A minibinder against aspartate-semialdehyde dehydrogenase

The target was a protein from Alphaproteobacteria annotated as aspartate-semialdehyde dehydrogenase, and the sequence may cover only one domain. Its site spanned strands and loops, combining hydrophobic side chains, several acidic residues and accessible backbone near the C-terminus.

Target sequence: MRALFILLALALSACSAADLRPADPAPTGLTPDAAGLQPAGTDLRIDFGRAQAGVIETVSRLLGSDPADIGTIEECGAGPVTTAYWDDALMLNFVDGDFRGWALVEPGLTAAGGLEAGTPPPSGVTMTETTLGREFEIDGVWALVEDGGPEITHVWSGIQCFFR

Starting minibinder, 85 residues: QLIFNFPEEDVFPGIYTFPPPPAEDGRPYYINATKRKVKDENGETVYEYKAIVAYRDDNGEVVKVDGVTDVTADKDGTITVTVEQ

At the start, binder F12 lay against a patch around target Y85 and M91, binder strand 2 paired with the backbone of target C161, and strands 3 to 5 covered target L132 and F163. Each variant was made from the reference, meaning the best design so far, and compared with it. The structures and binding effects described here may be plausible, but all were computed and none measured.

1. T34H with K64Y was predicted to be deleterious. In the reference, binder T34 on strand 3 only grazed target E146 and H154, while K64 on strand 5 rested on target T131 and formed a salt bridge with D147. Tyrosine cannot keep that charge pair, which may have mattered, but the variant could not be placed reliably and neither edit was tested alone.

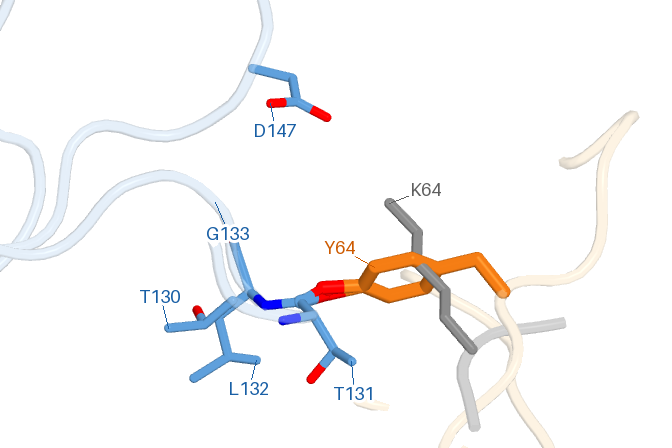
K64Y near target T131, L132 and D147, with the old side chain in gray, the new one in orange and target residues in blue. In every panel, a dashed line is a polar contact in that particular model; the text counts only contacts that most of the models share.

2. Together, I15V and P19L were predicted to be neutral and were not kept. On binder strand 2, the smaller valine still reached target L132, H154 and F162. Loop residue P19 had lain against target E75, whereas leucine only brushed E75 and F163. Binder I52 gained target T131 and binder V62 lost target R164, suggesting a minor rearrangement with little net effect.

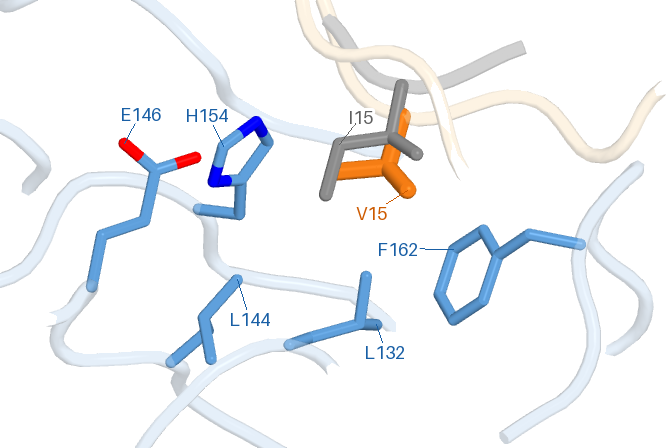
I15V beside target L132, H154 and F162.

3. The single edit T17D was predicted to be strongly deleterious. Binder T17 on strand 2 had made a backbone hydrogen bond with target C161, contacted F162 and F163, and hydrogen-bonded to the F163 backbone. The variant had no dependable pose. A likely reason was the cost of stripping water from a carboxylate next to aromatic rings and backbone carbonyls.

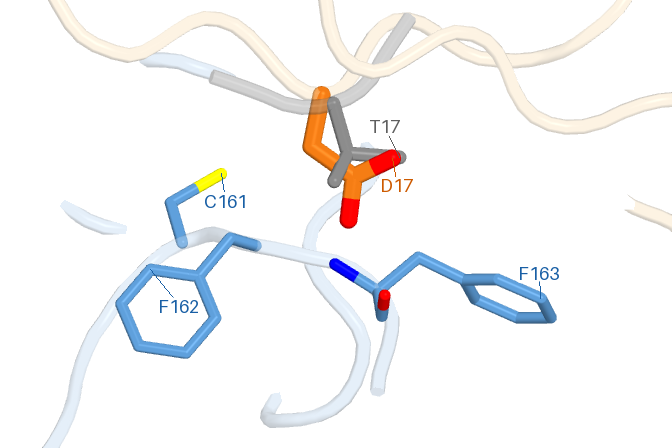
T17D laid onto the reference pose, with target C161, F162 and F163.

4. Y16Q was predicted to be neutral, leaving the reference unchanged. The tyrosine on binder strand 2 had touched target I73 and C161, and glutamine retained only I73. The aromatic ring therefore seemed dispensable in this setting.

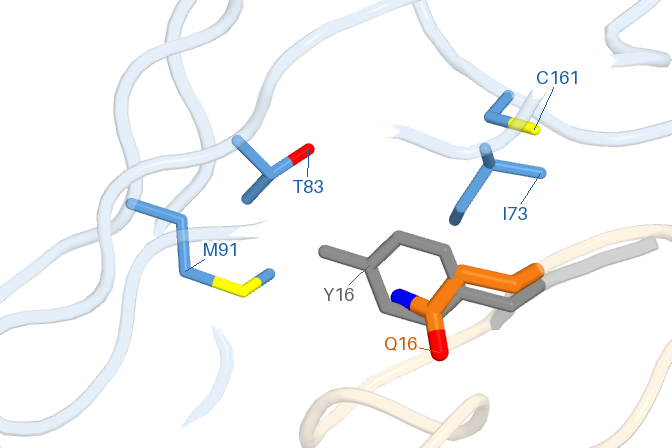
Y16Q among target I73, T83, M91 and C161.

5. The pair T17G and V62L was predicted to be beneficial, and this variant became the reference. Binder G17 kept the backbone bond to target C161 but gave up the threonine's contacts with F162 and F163. On strand 5, L62 held target F163 and R164 without T131. Target F163 also gained binder P19 as a neighbour and lost A54 and R56. Less bulk at 17 and more at 62 may have let that ring settle better, though the two contributions could not be separated.

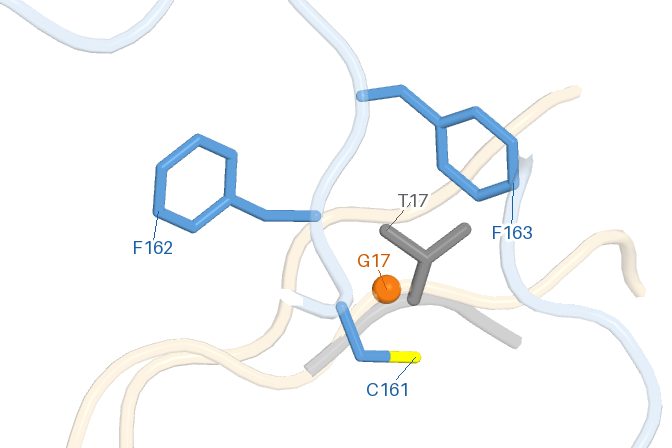
T17G next to target C161, F162 and F163.

6. Combining E8L with Y16F was predicted to be deleterious. Binder loop position 8 had no lasting target contact before or after. F16 kept target I73 but lost C161, while binder R56 gained a hydrogen bond to the backbone of target R164. Loss of the tyrosine hydroxyl or exposure of a leucine could have been responsible; the contacts did not settle the matter.

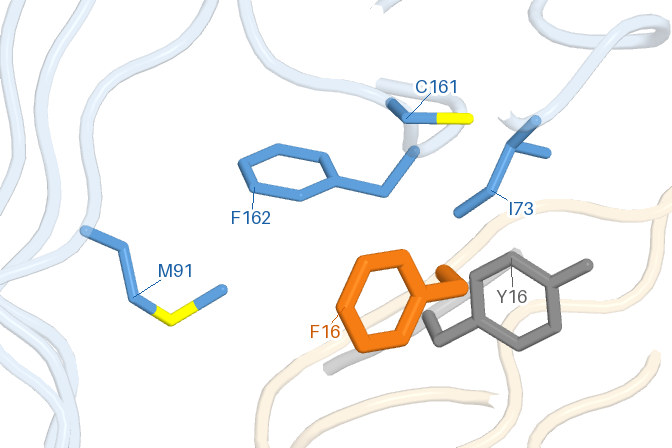
Y16F with target I73, M91, C161 and F162.

7. G14L plus K37N was predicted to be strongly deleterious. Binder K37 on strand 3 had formed salt bridges with target D87, D88 and E106, and loop residue G14 had skimmed target V105. No reliable placement emerged for the variant. A short, uncharged asparagine probably served the acidic cluster poorly, and leucine may also have crowded or strained the loop.

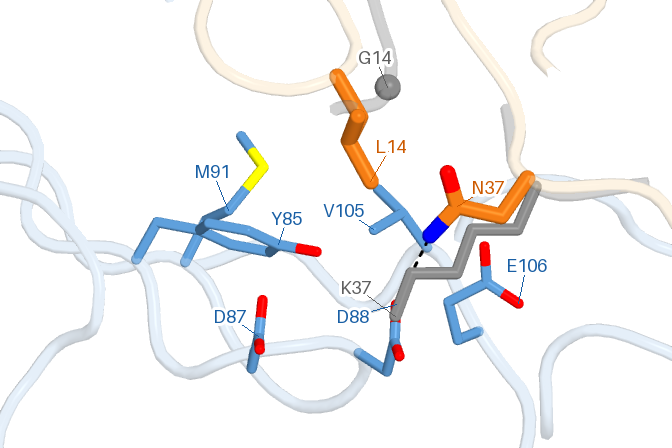
K37N and G14L near target D87, D88, V105 and E106.

8. On its own, F12H was predicted to be deleterious. From its binder loop, F12 had spread across target D69, I70, G71, I73, T83, Y85 and M91. Histidine hydrogen-bonded to D69 but otherwise kept only I73. The polar bond apparently did not repay the loss of broad packing by a larger, hydrophobic ring.

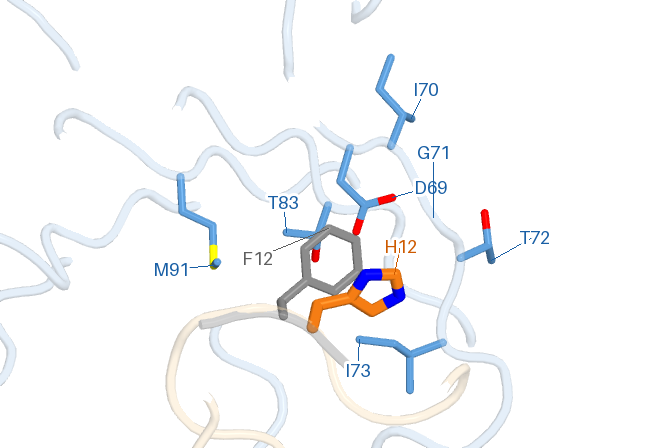
F12H against target D69, I73, T83 and M91.

9. P19L, this time alone, was predicted to be beneficial and was carried forward. Both residues at this binder loop position contacted target E75 and F163, so no new partner explained the gain. Leucine may have fitted more closely or freed the backbone. Its neutral showing in variant 2 had come alongside I15V and before the edits at 17 and 62, suggesting that context mattered.

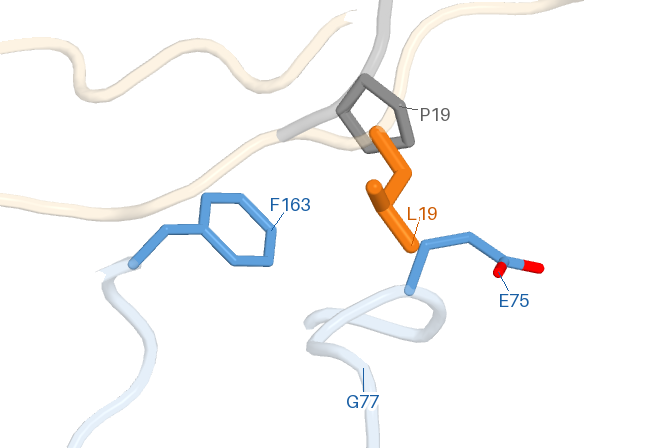
P19L beside target E75, G77 and F163.

10. For N32M, the effect was predicted to be strongly deleterious. Methionine on binder strand 3 still lay against target L132 and F163, but it lost the asparagine's hydrogen bond to the F163 backbone. Packing also lapsed between binder F12 and target Y85 and between binder K37 and target E106, although binder K50 gained a salt bridge with target E146. The amide probably held the interface in register as hydrophobic contact alone could not.

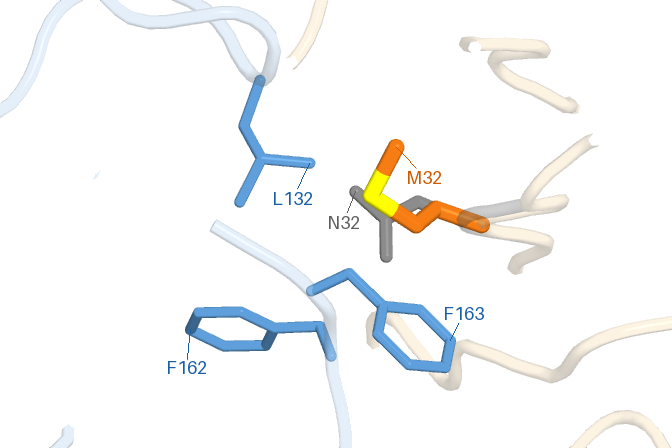
N32M with target L132, F162 and F163.

11. A variant carrying F12S and Y30D was predicted to be strongly deleterious. Binder F12 had covered the patch around target Y85 and M91, and Y30 on strand 3 had leaned on target F163. The new pose was uncertain. Serine is too small to cover that patch and aspartate puts charge beside a phenyl ring, so either edit could have contributed.

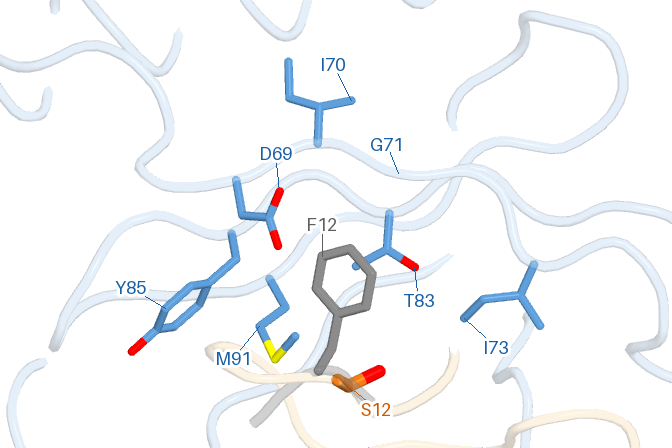
F12S laid onto the reference pose, with target D69, I73, T83, Y85 and M91.

12. The charge reversal R36E was predicted to be strongly deleterious. Binder R36 on strand 3 had formed a salt bridge with target E146. Although the variant could not be positioned with confidence, replacing that attraction with repulsion between carboxylates was the simplest explanation.

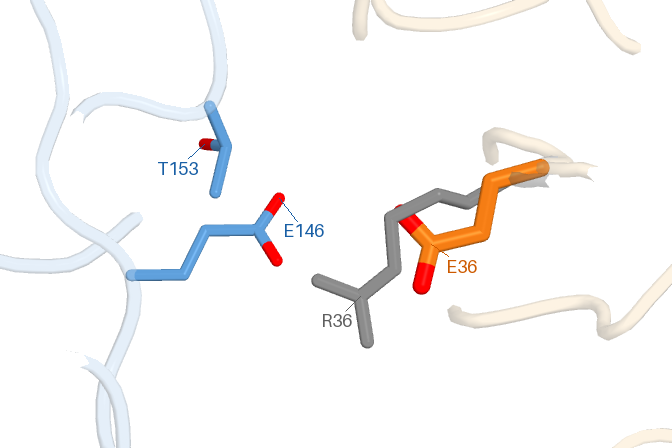
R36E laid onto the reference pose, near target E146 and T153.

13. I15H and N32F were jointly predicted to be strongly deleterious. Binder H15 kept target L132 but lost H154 and F162, while F32 touched target F163 without the backbone hydrogen bond or the L132 contact. Binder I52 replaced Y30 against target F163, binder F12 lost target M91, and the salt bridge from binder R36 to target E146 disappeared. Added polarity at 15, added bulk at 32, or both may have shifted the whole interface.

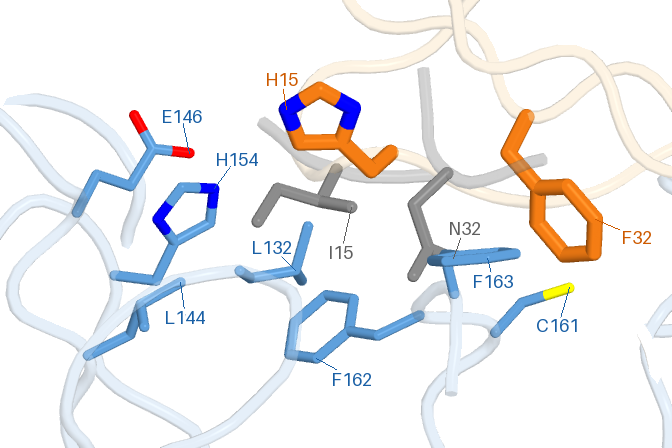
I15H and N32F among target L132, H154, F162 and F163.

14. G17Y with K64H was predicted to be strongly deleterious. Binder G17 had sat backbone to backbone with target C161, whereas K64 by now made only glancing contact with target T131 and D147. A bulky tyrosine obstructing the close backbone approach seemed the likelier cause, but the edits were not separated and there was no trustworthy pose to check.

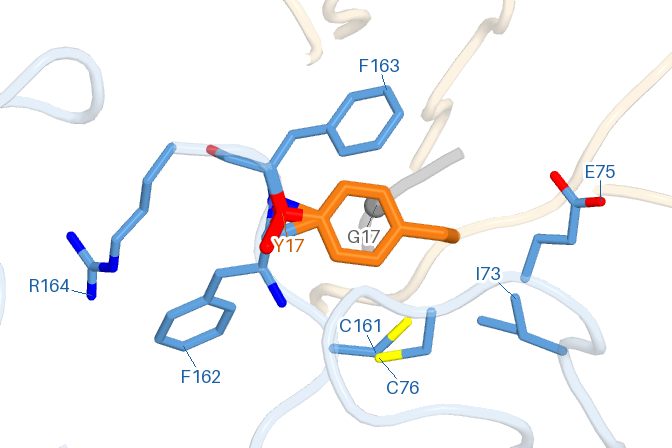
G17Y near target I73, E75, C161, F162 and F163.

15. Pairing F12Q with K37R was predicted to be strongly deleterious. Binder Q12 exchanged all of the ring's packing for a hydrogen bond to target D69. R37 kept a salt bridge with target E106 and hydrogen-bonded to Y85, but lost D87 and D88, so conserving charge did not conserve the lysine's contacts. Binder Y16 also parted from target T83. Both edits plausibly contributed.

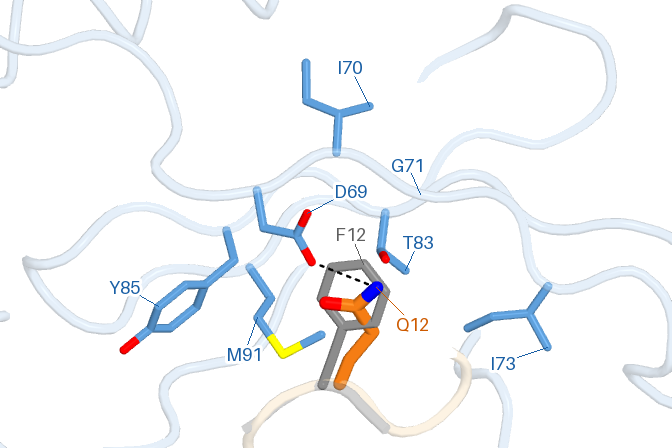
F12Q against target D69, T83, Y85 and M91.

16. The edits N32V and V63L were predicted to be strongly deleterious. Binder V63 on strand 5 had scarcely reached target T131, while N32 had contacted target L132 and F163 and bonded to the latter's backbone. The variant's placement was unresolved. Valine's side chain cannot hydrogen-bond, which fitted the other results at 32, although a cost from V63L could not be excluded.

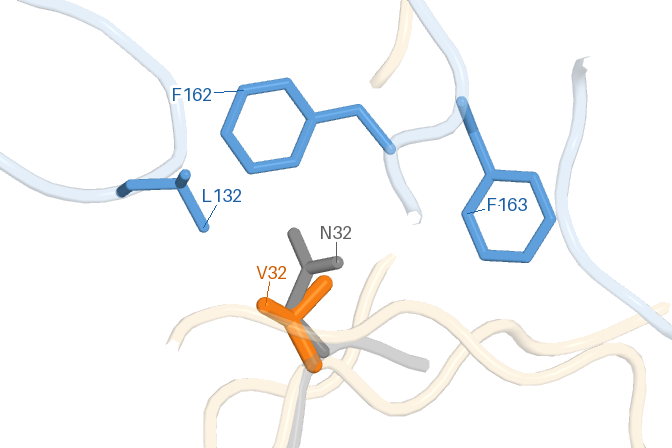
N32V beside target L132, F162 and F163.

17. Y16Q together with L19K was predicted to be beneficial, and both entered the reference. Binder Y16 had contacted target I73, T83, M91 and C161, with a hydrogen bond to T83; glutamine instead bonded to the C161 backbone. Binder K19 touched target E75 and F163 more lightly than leucine had. The new bond may have reinforced the adjacent backbone pairing, and lysine may have suited the acidic E75, though no salt bridge appeared. Y16Q alone had been neutral in an earlier background, so neither edit could take sole credit.

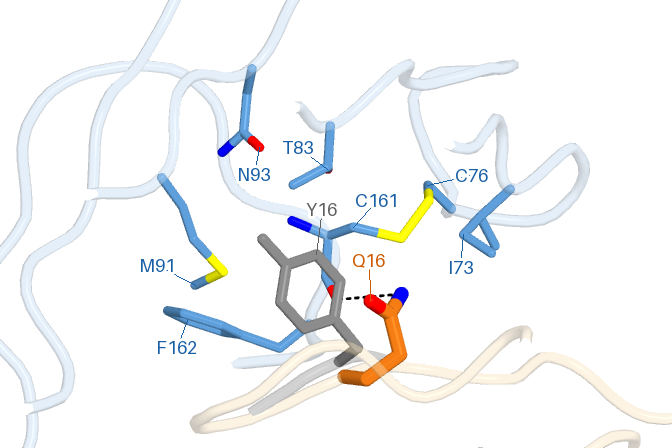
Y16Q with target I73, T83, M91 and C161.

18. F12L plus Y30F was predicted to be deleterious. Binder L12 retained target D69, T83 and M91 but lost I70, G71 and Y85, and binder D10 came away from target I73. F30 lay on target F163 as tyrosine had. The contacts pointed to reduced coverage at 12, though a role for the missing hydroxyl at 30 remained possible.

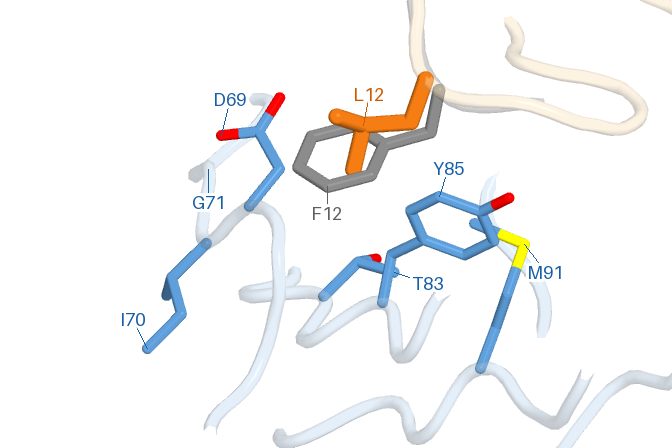
F12L among target D69, I70, G71, T83, Y85 and M91.

The best design was variant 17, which differed from the start by Y16Q, T17G, P19K and V62L. It was predicted to be a far better binder than the starting design, and its interface was modelled with confidence.

Final sequence: QLIFNFPEEDVFPGIQGFKPPPAEDGRPYYINATKRKVKDENGETVYEYKAIVAYRDDNGELVKVDGVTDVTADKDGTITVTVEQ

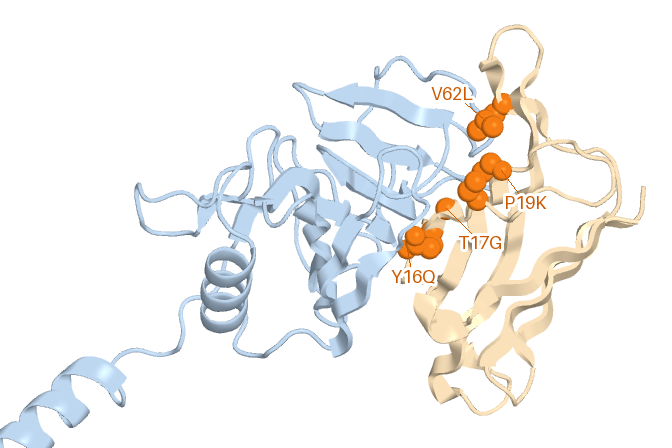
The final complex, with the target in pale blue, the binder in pale orange and the side chains that differ from the start as orange spheres.

Against this target, the predictions favored a close fit to the backbone of the C-terminal segment. Binder G17 paired with target C161, Q16 added a side-chain bond to the same residue's backbone, and N32 bonded to the backbone of target F163. Hydrophobic packing surrounded these bonds, with binder I15 and I52 on target L132 and binder Y30 and L62 on target F163. Every variant with a hydrophobic replacement for N32 fared much worse, as did those with aspartate or tyrosine at 17. Binder positions 16 and 19 were more accommodating, with effects that appeared to depend on the other edits present.

Beyond that segment, the predictions favored phenylalanine at binder position 12, spanning the patch around target T83, Y85 and M91; all variants with a smaller or more polar residue there lost ground. They also favored positive side chains opposite the target's acids, with binder R36 facing target E146 and binder K37 facing target D87, D88 and E106. Charge reversal at 36 was clearly disfavored, while the case for keeping lysine at 37 rested on its contacts and on paired edits.